How does a protein grip a surface on which greasy and charged side chains lie side by side? Covering the leucines frees them from water, but covering a neighbouring lysine or aspartate costs energy unless it gets a polar partner in return. That is the problem posed by this largely helical face of Cmr5, a bacterial protein of the CRISPR type III-B system.

The target sequence is: MRGANIHLKNSLDKISEKTNPDYRNSIKESISAVECVAKKISDNKNDSLGGALDKIKGKTKIHPALERGFKQIYGYTSDSDGIRHALEAETNCDFEDAKFMLVSCSAFINYLVSKANKANIILDK

The starting binder, a nanobody of 113 residues, is: QVQLQESGGGLVQAGGSLRLSCAASGNSSFINLMGWYRQAPGKEREFVAAILRTGISAYADSVKGRFTISRDNAKNTVYLQMNSLKPEDTAVYYCASGLGDYWGQGTQVTVSS

Predicted starting complex, target first:
């Protein structure tokens, strides 16, 4: 959890900077926070979030459409459909985009931690 | 609908301290990200501090080391402890949810030299 908290703090710092806010890198930090948590849950080094959701699905149901939505929004990926890749190509990120991603990623991390705890997955670092 | 009520403003000598409170009521699911802003006469409203539900916080450079944002999630209340106050801290202070989705009415802080 410490690594994810560092990323969330960096994201908040970047959105809050008075003279040079960096909305794109705020979003990247928010997604990196999710990736940190997903790596601690997942057995799959090539798809940390997918692997994390697979382990959680073994203990409780997640609707397939919801799972696909989570991966598209929060997934750390190099493919052309991932939000991180799309944001690297996009020049028009604004405050509302960064705020949405910060709040959403923070809430999704709480979701992942809560689900992992119910499955007795240890997330200590 | 979220309602925000600030309190704790007032007149204080330079070097003094004040603690602002912001009580949130209504749908608490909107208060994950809370913040304080301020507006001095003739200036634009400016960011002061923000805090996530987890306690992770950020500050404007002008207040780092002097101001501390905190929250009590059980009470839906956010605080701003203001120490080592300076005349340039004089402003109306606003509590905000989502960094501007909902605003309180504001509380006046006046720092005399």
């Amino acid at each position: 959890m410490r690594g994810a908290n560092i990323h969330l703090k960096n994201s908040l710092d970047k959105i809050s900077e008075k003279t040079n806010p960096d909305y794109r890198n705020s979003i990247k930090e928010s997604i990196s926070a999710v990736e940190c948590v997903a790596k601690k849950i997942s057995d799959n080094k090539n798809d940390s979030l997918g692997g994390a959701l697979d382990k959680i699905k073994g203990k409780t149901k997640i609707h397939p459409a919801l799972e696909r939505g989570f991966k598209q929004i929060y997934g750390y990926t190099s493919d052309s459909d991932g939000i991180r890749h799309a944001l690297e190509a996009e020049t028009n990120c604004d405050f509302e985009d960064a705020k949405f991603m910060l709040v959403s990623c923070s809430a999704f991390i709480n979701y992942l931690v809560s689900k992992a705890n119910k499955a007795n997955i240890i997330l200590d670092k | 609908q979220v309602q925000l009520q600030e309190s704790g403003g007032g007149l204080v000598q330079a070097g003094g301290s004040l603690r602002l409170s912001c009580a949130a009521s209504g749908n608490s699911s909107f208060i994950n990200l809370m913040g304080w802003y301020r507006q001095a006469p003739g200036k634009e409203r400016e960011f002061v501090a923000a805090i996530l539900r987890t306690g992770i916080s950020a500050y404007a450079d002008s207040v780092k080391g002097r101001f501390t944002i905190s929250r009590d999630n059980a009470k839906n209340t956010v605080y701003l402890q203001m120490n080592s106050l300076k005349p340039e801290d004089t402003a109306v202070y606003y509590c905000a949810s989502g960094l501007g989705d909902y605003w309180g009415q504001g509380t006046q802080v006046t720092v005399s030299s």

Numbering runs sequentially along each chain, without an antibody numbering scheme. Every structure and outcome here reflects a computer model's view of the interface, and none is a laboratory measurement.

At the start, the binder's CDR1 loop meets target V103, CDR2 lies along the helix running from target N5 to D13 and also reaches L102, and CDR3 meets target F95 and K99. From the framework, binder F47 rests against target S16, and binder E46 forms a salt bridge with target K18. Each trial modifies the best design so far and is compared with it.

Trial 1 makes two replacements, L to I at position 33 in CDR1 and A to K at position 58 in CDR2. The leucine touches target V103, and the alanine touches target L12 and D13. The pair is predicted to weaken binding greatly. The model cannot place this variant reliably, so its contacts are unknown. A long lysine may crowd the space an alanine occupied, but isoleucine's different branching could also be responsible.

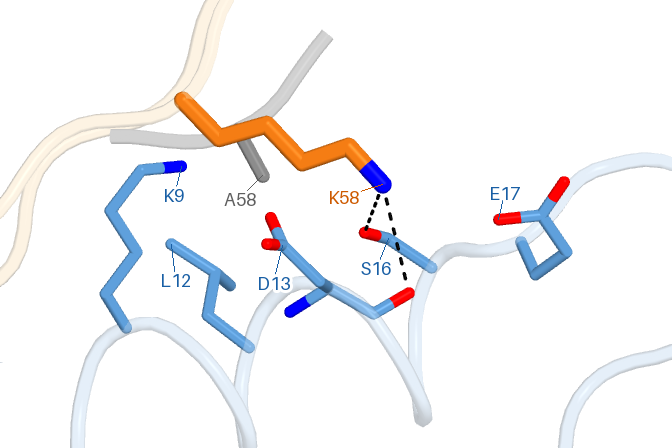
A to K at binder position 58 near target L12, D13 and S16, with the old side chain gray, the new one orange and target residues blue. Only one of the repeated predictions is pictured each time, with dashes for its possible hydrogen bonds; a bond that most other predictions lack is treated as absent in the text.

Trial 2 replaces L with R at position 52, a CDR2 residue lying against target L102. Under this variant, interaction with the target is expected to be strongly disfavoured. No dependable binding geometry emerges. The likely difficulty is that arginine brings a long, charged side chain to a hydrophobic contact.

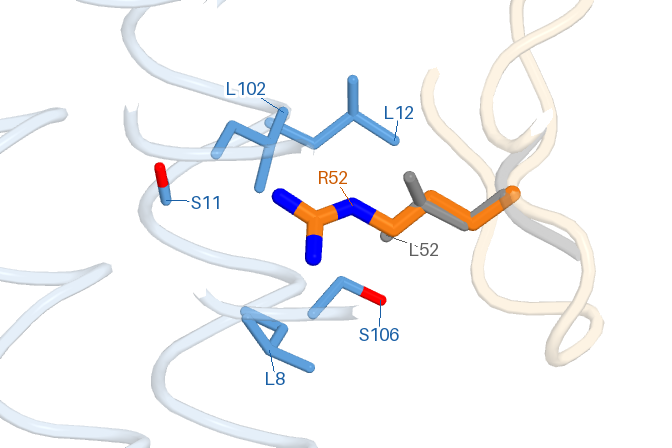
L to R at position 52, laid onto the earlier design's pose, with target L8, L12, L102 and S106.

Trial 3 changes CDR3, with G to D at position 98 and D to Y at position 101. Both original residues engage target K99, the glycine through a backbone hydrogen bond and the aspartate through a salt bridge. The combination is a predicted loss for binding. The placement is too uncertain to read, but tyrosine cannot supply a negative charge, and the relocated aspartate may be a poor substitute.

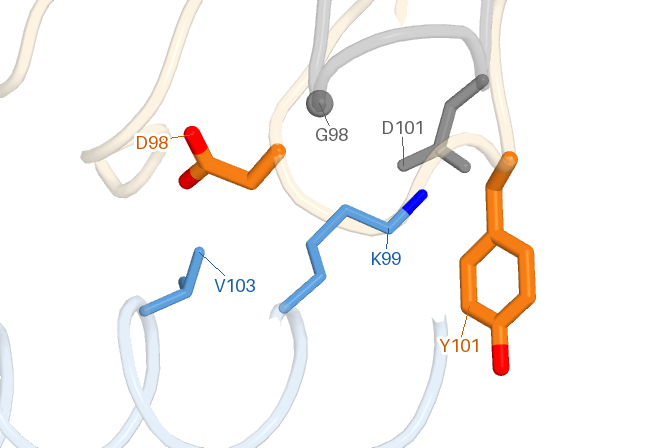
G to D at position 98 and D to Y at position 101, with target K99 and V103.

Trial 4 replaces T with Q at position 54 in CDR2, where the threonine makes no consistent contact with the target. In the model, this strengthens binding. The glutamine forms a hydrogen bond with target S106, probably because its longer side chain carries a polar group across a gap that threonine cannot span. Q54 is carried forward.

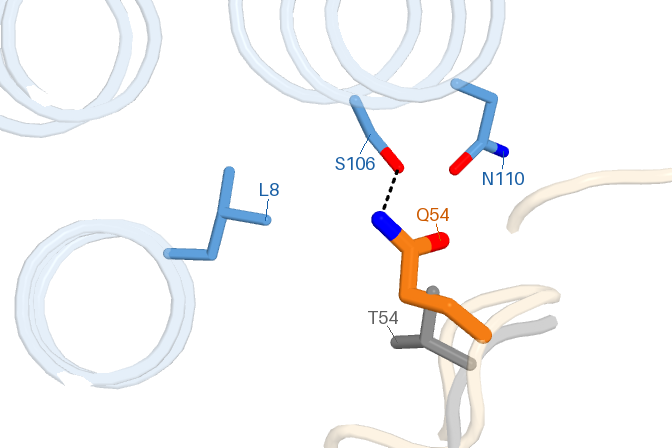
T to Q at position 54, with target L8, S106 and N110.

Trial 5 combines I to V at position 56 with A to S at position 58, both in CDR2. The isoleucine rests on target N5, L8 and K9, and the alanine now contacts target L12. Interaction is predicted to be favoured. Valine keeps all three of isoleucine's neighbours, while serine touches target L12 and D13 and hydrogen-bonds to D13. That hydroxyl is a plausible source of the gain, although neither replacement is tested alone. Both join Q54 in the best design so far.

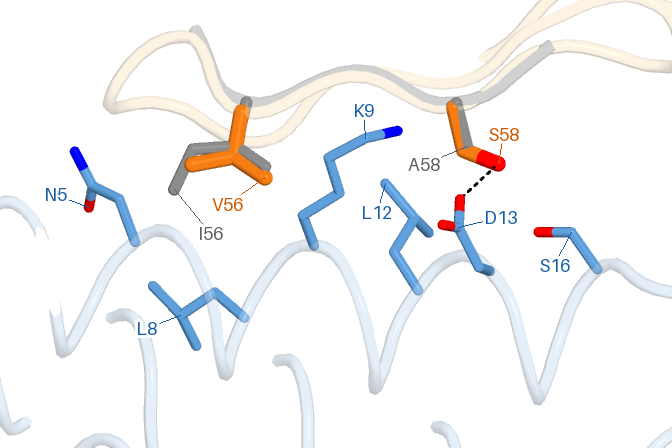
I to V at position 56 and A to S at position 58, with target N5, L8, K9, L12 and D13.

Trial 6 replaces N with Q at position 32 in CDR1. The asparagine touches target V103 and, in this design, hydrogen-bonds to target S106. The replacement is computed to be roughly binding-neutral. Glutamine preserves both interactions and also reaches target A107, so the same amide on a longer arm seems to do much the same job. N32 stays.

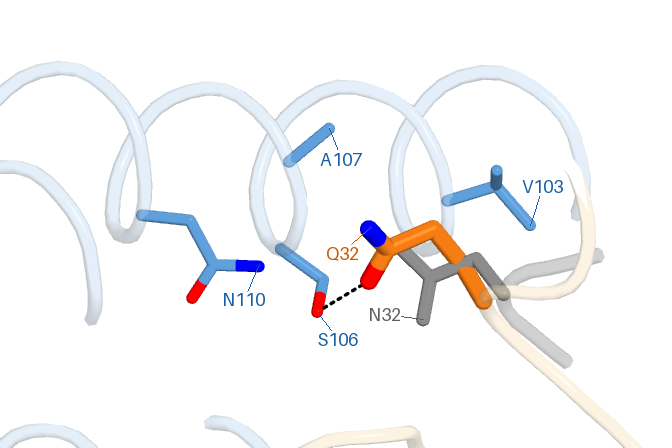
N to Q at position 32, with target V103, S106 and A107.

Trial 7 makes A to S at position 50 and S to R at position 57, both in CDR2. The alanine sits against target L12, and the serine makes a backbone hydrogen bond to target K9. The model expects weaker binding. The new serine only grazes target L12 and S16, the arginine only grazes target K9, L12 and D13, and binder N32 loses its bond to target S106. A hydroxyl beside a leucine, or a bulky cation near a lysine, could loosen the fit.

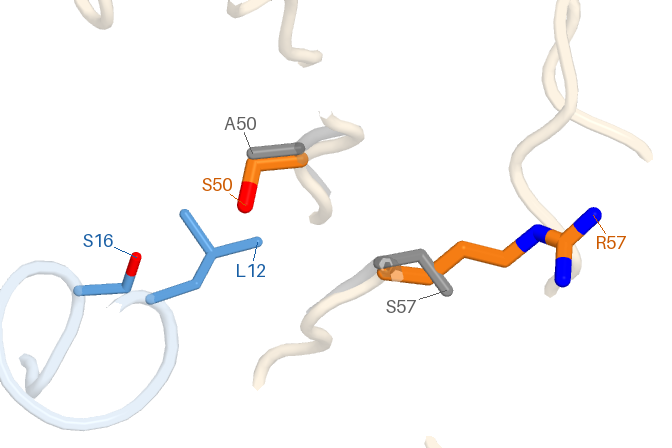
S to R at position 57 and A to S at position 50, with target L12 and S16.

Trial 8 pairs Q to N at position 54 with V to W at position 56. The glutamine bonds to target S106, and the valine covers target N5, L8 and K9. Interaction is predicted to be heavily disfavoured. The model settles on no trustworthy arrangement. Asparagine may be too short or tryptophan too large, and this trial cannot separate the two.

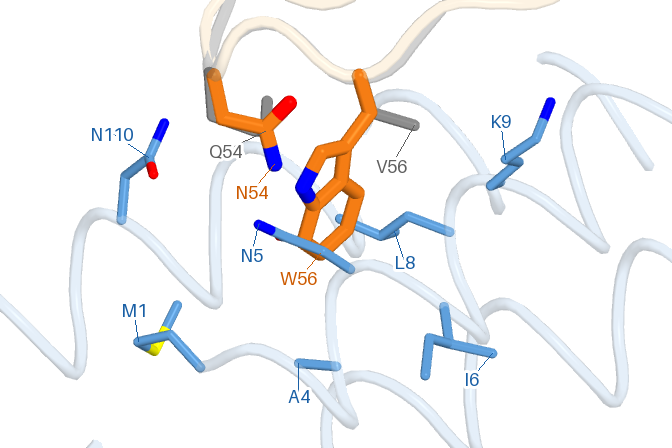
V to W at position 56 and Q to N at position 54, laid onto the earlier design's pose, with target N5, L8, K9 and N110.

Trial 9 replaces Q with W at position 54, again changing the partner of target S106. This is a large predicted loss for binding. Tryptophan leans on target N110, but the hydrogen bond to S106 is gone. Binder S57 also loses its bond to target K9, and binder S58 its packing against target D13, suggesting that the large ring displaces the loop.

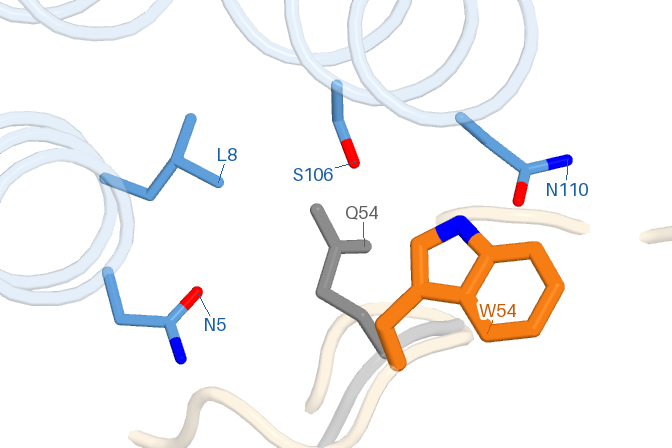
Q to W at position 54, with target L8, S106 and N110.

Trial 10 makes N to L at position 32 and S to N at position 58. The asparagine contacts target V103 and bonds to S106, while the serine contacts target L12 and bonds to D13. Together they weaken the modelled binding. Leucine touches target V103 and A107 but offers no hydrogen bond. N58 bonds to target S16 and the L12 backbone instead of D13, and binder Q54 gains a bond to the target S106 backbone. However, binder E46 loses its salt bridge and S57 its backbone bond, so the new bonds apparently do not repay those lost.

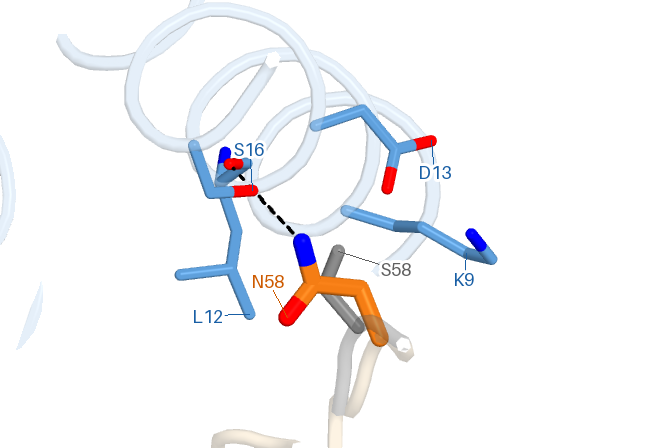
S to N at position 58, with target K9, L12, D13 and S16.

Trial 11 replaces L with A at position 52, the residue against target L102. Interaction is expected to be disfavoured. Alanine merely brushes target L12. Binder L33 picks up the L102 contact and Q54 adds a bond to the target S106 backbone, yet neither seems to make up for the missing hydrophobic bulk.

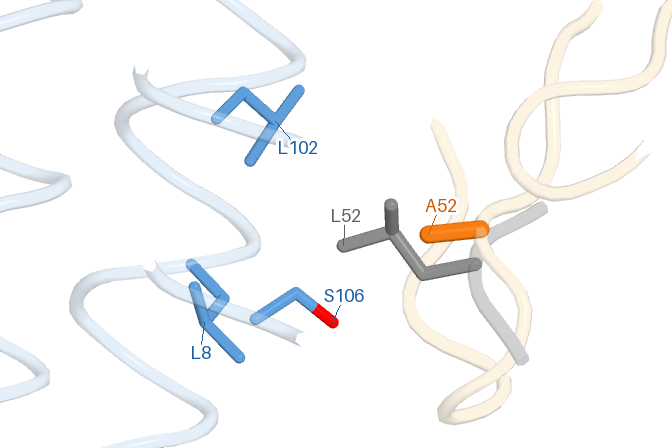
L to A at position 52, with target L8, L102 and S106.

Trial 12 makes S to G at position 58 and L to G at position 99 in CDR3. The serine engages target L12 and D13, and the leucine meets target F95. The model sees a large loss for binding. Both glycines make only faint contact, binder A50 leaves target L12, and binder D61 comes near the similarly negative target E17. Removing two side chains probably costs packing while making the backbone more flexible.

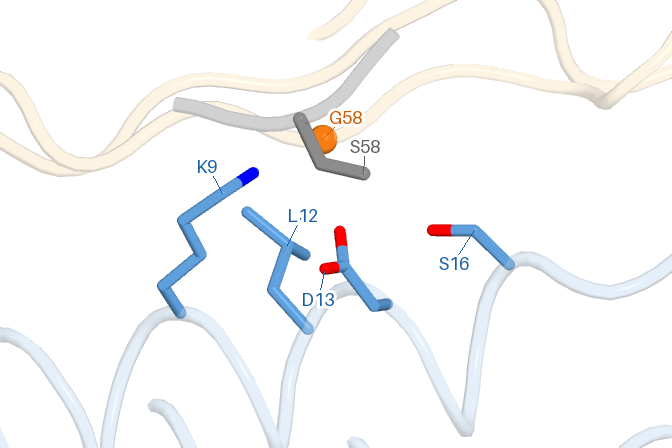
S to G at position 58, with target K9, L12, D13 and S16.

Trial 13 replaces L with D at position 52, beside target L102. This is predicted to weaken binding severely. The variant has no reliable placement. With arginine and alanine, the pattern suggests that this spot needs a sizeable hydrophobic side chain, and that charge of either sign is costlier than simply shrinking it.

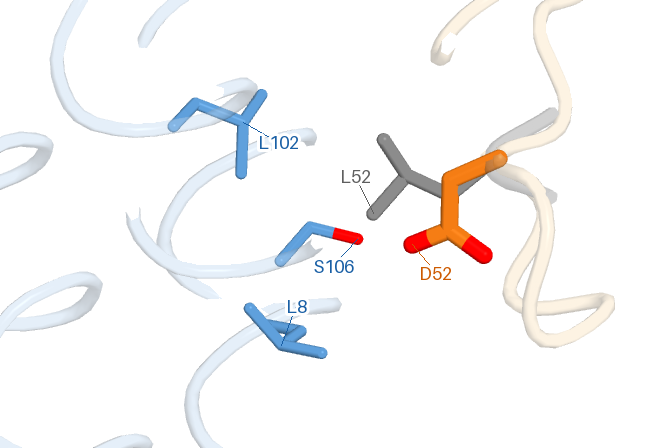
L to D at position 52, laid onto the earlier design's pose, with target L8, L102 and S106.

Trial 14 combines Q to D at position 54, the partner of target S106, with V to T at position 56, over target N5, L8 and K9. The computed interaction is strongly disfavoured. Aspartate only skims target N5 and L8, with no bond to S106, while threonine keeps L8 and K9 but loses N5. Either a short acid at 54 or a hydroxyl in place of valine's methyl could contribute.

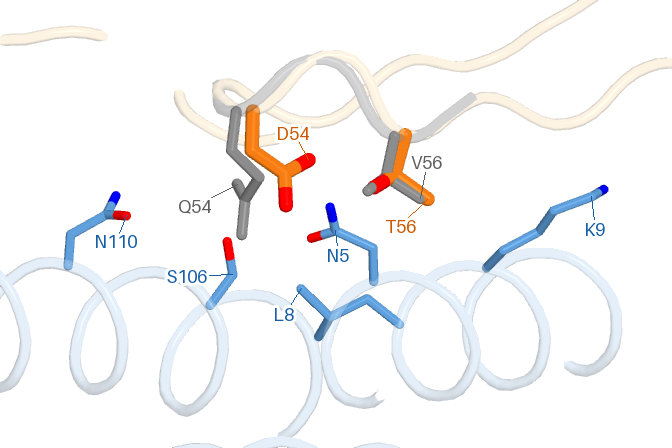
V to T at position 56 and Q to D at position 54, with target N5, L8, K9 and S106.

Trial 15 makes V to T at position 56 and L to T at position 99. The valine covers target N5, L8 and K9, and the leucine contacts target F95. The pair is a large predicted loss for binding. The model cannot say confidently where the binder sits. Both replacements make a hydrophobic contact more polar, a plausible cause, though their shares are unknown.

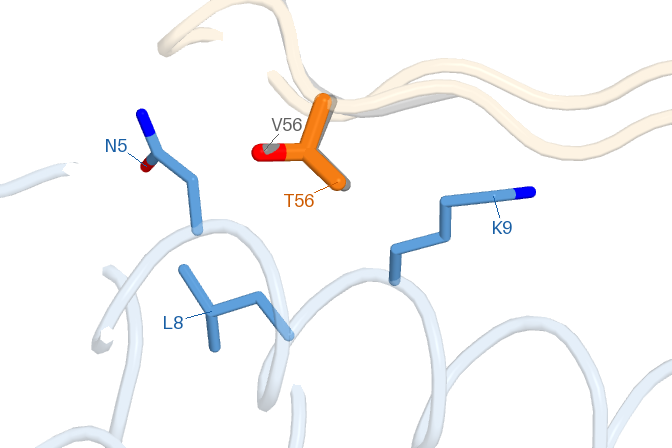
V to T at position 56, with target N5, L8 and K9.

Trial 16 makes V to W at position 56 alone, at the contact with target N5, L8 and K9. It greatly weakens predicted binding. No convincing complex emerges. Since isoleucine and valine both fit here, the indole ring is probably too bulky. This replacement could account for trial 8 by itself, leaving the effect of asparagine at 54 unresolved.

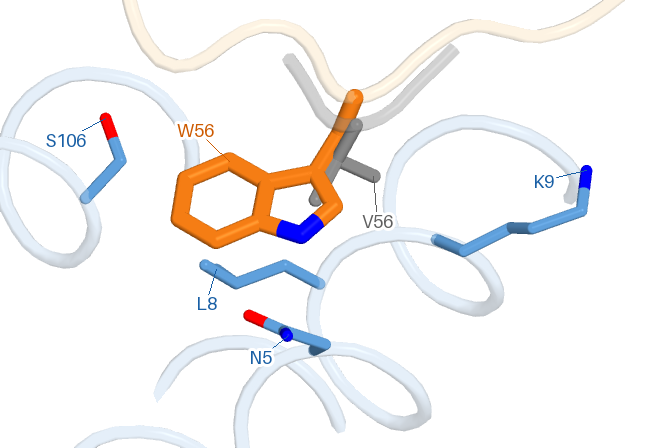
V to W at position 56, with target N5, L8, K9 and S106.

Trial 17 replaces S with L at position 58, where serine touches target L12 and bonds to D13. Interaction is expected to be disfavoured. Leucine contacts both residues but cannot make the hydrogen bond. Binder Q54 gains a bond to the target S106 backbone, while binder E46 and F47 lose target K18 and S16. The larger side chain may push the framework away.

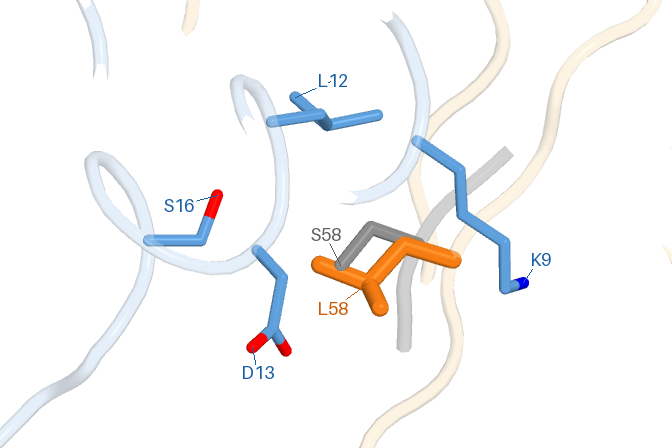
S to L at position 58, with target L12, D13 and S16.

Trial 18 makes R to I at position 53 in CDR2 and G to N at position 98 in CDR3. The arginine has no lasting target contact, and the glycine's backbone bonds to target K99. The pair is a predicted gain for binding. Isoleucine only lightly meets target S106 and N110, and asparagine rests against target V103. Binder L33 now reaches target L12, and Q54 adds bonds to target N110 and the S106 backbone. The loops may settle more closely, but neither replacement can take the credit alone. Both are kept.

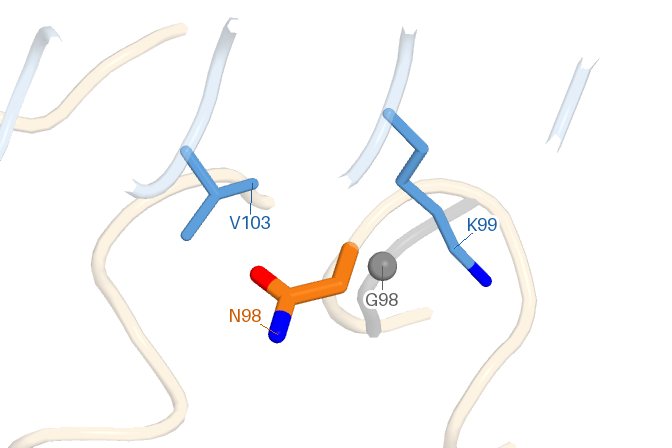
G to N at position 98, with target K99 and V103.

The design from trial 18 is the best overall, carrying I53, Q54, V56, S58 and N98. Its interface is modelled with confidence, and its predicted binding is far better than at the start.

Its sequence is: QVQLQESGGGLVQAGGSLRLSCAASGNSSFINLMGWYRQAPGKEREFVAAILIQGVSSYADSVKGRFTISRDNAKNTVYLQMNSLKPEDTAVYYCASNLGDYWGQGTQVTVSS

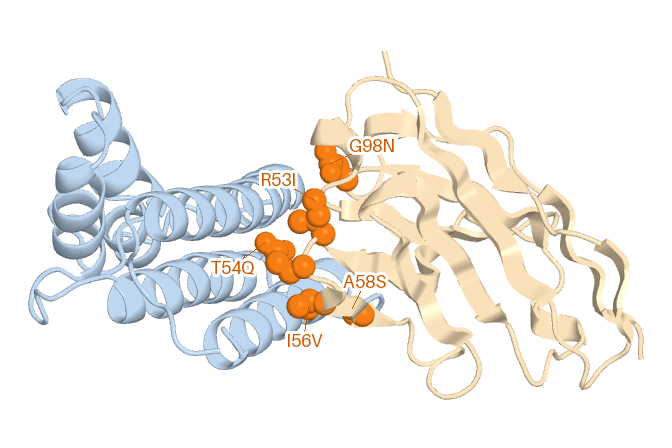
The whole final complex, with the target pale blue, the binder pale orange and side chains that differ from the start as orange spheres.

For this target, the predictions favour a well-fitted hydrophobic centre bordered by polar partners. At that centre, binder position 52 needs a leucine-sized hydrophobic residue against target L8 and L102, and position 56 a compact one such as valine over target N5, L8 and K9. Binder L33, A50 and L99 complete the cover of target L12, V103, I15 and F95, although they are only ever replaced in pairs with other changes.

Around the centre, the model prefers glutamine at 54, reaching target S106 and N110, and a small serine at 58, bonding to target D13 and S16. Either amide serves at 32. The best design also retains the S57 backbone bond to target K9 and the salt bridges from binder E46 to target K18 and binder D101 to target K99. Binder D61 remains near target E17, a possible repulsion that no replacement tests directly.

The predictions argue against charge or lost bulk at 52, tryptophan at 54 or 56, and leucine at 58. Less certainly, because the evidence comes from paired replacements, they also discourage other large side chains at 58, threonine at 56, and shrinking the leucine at 99.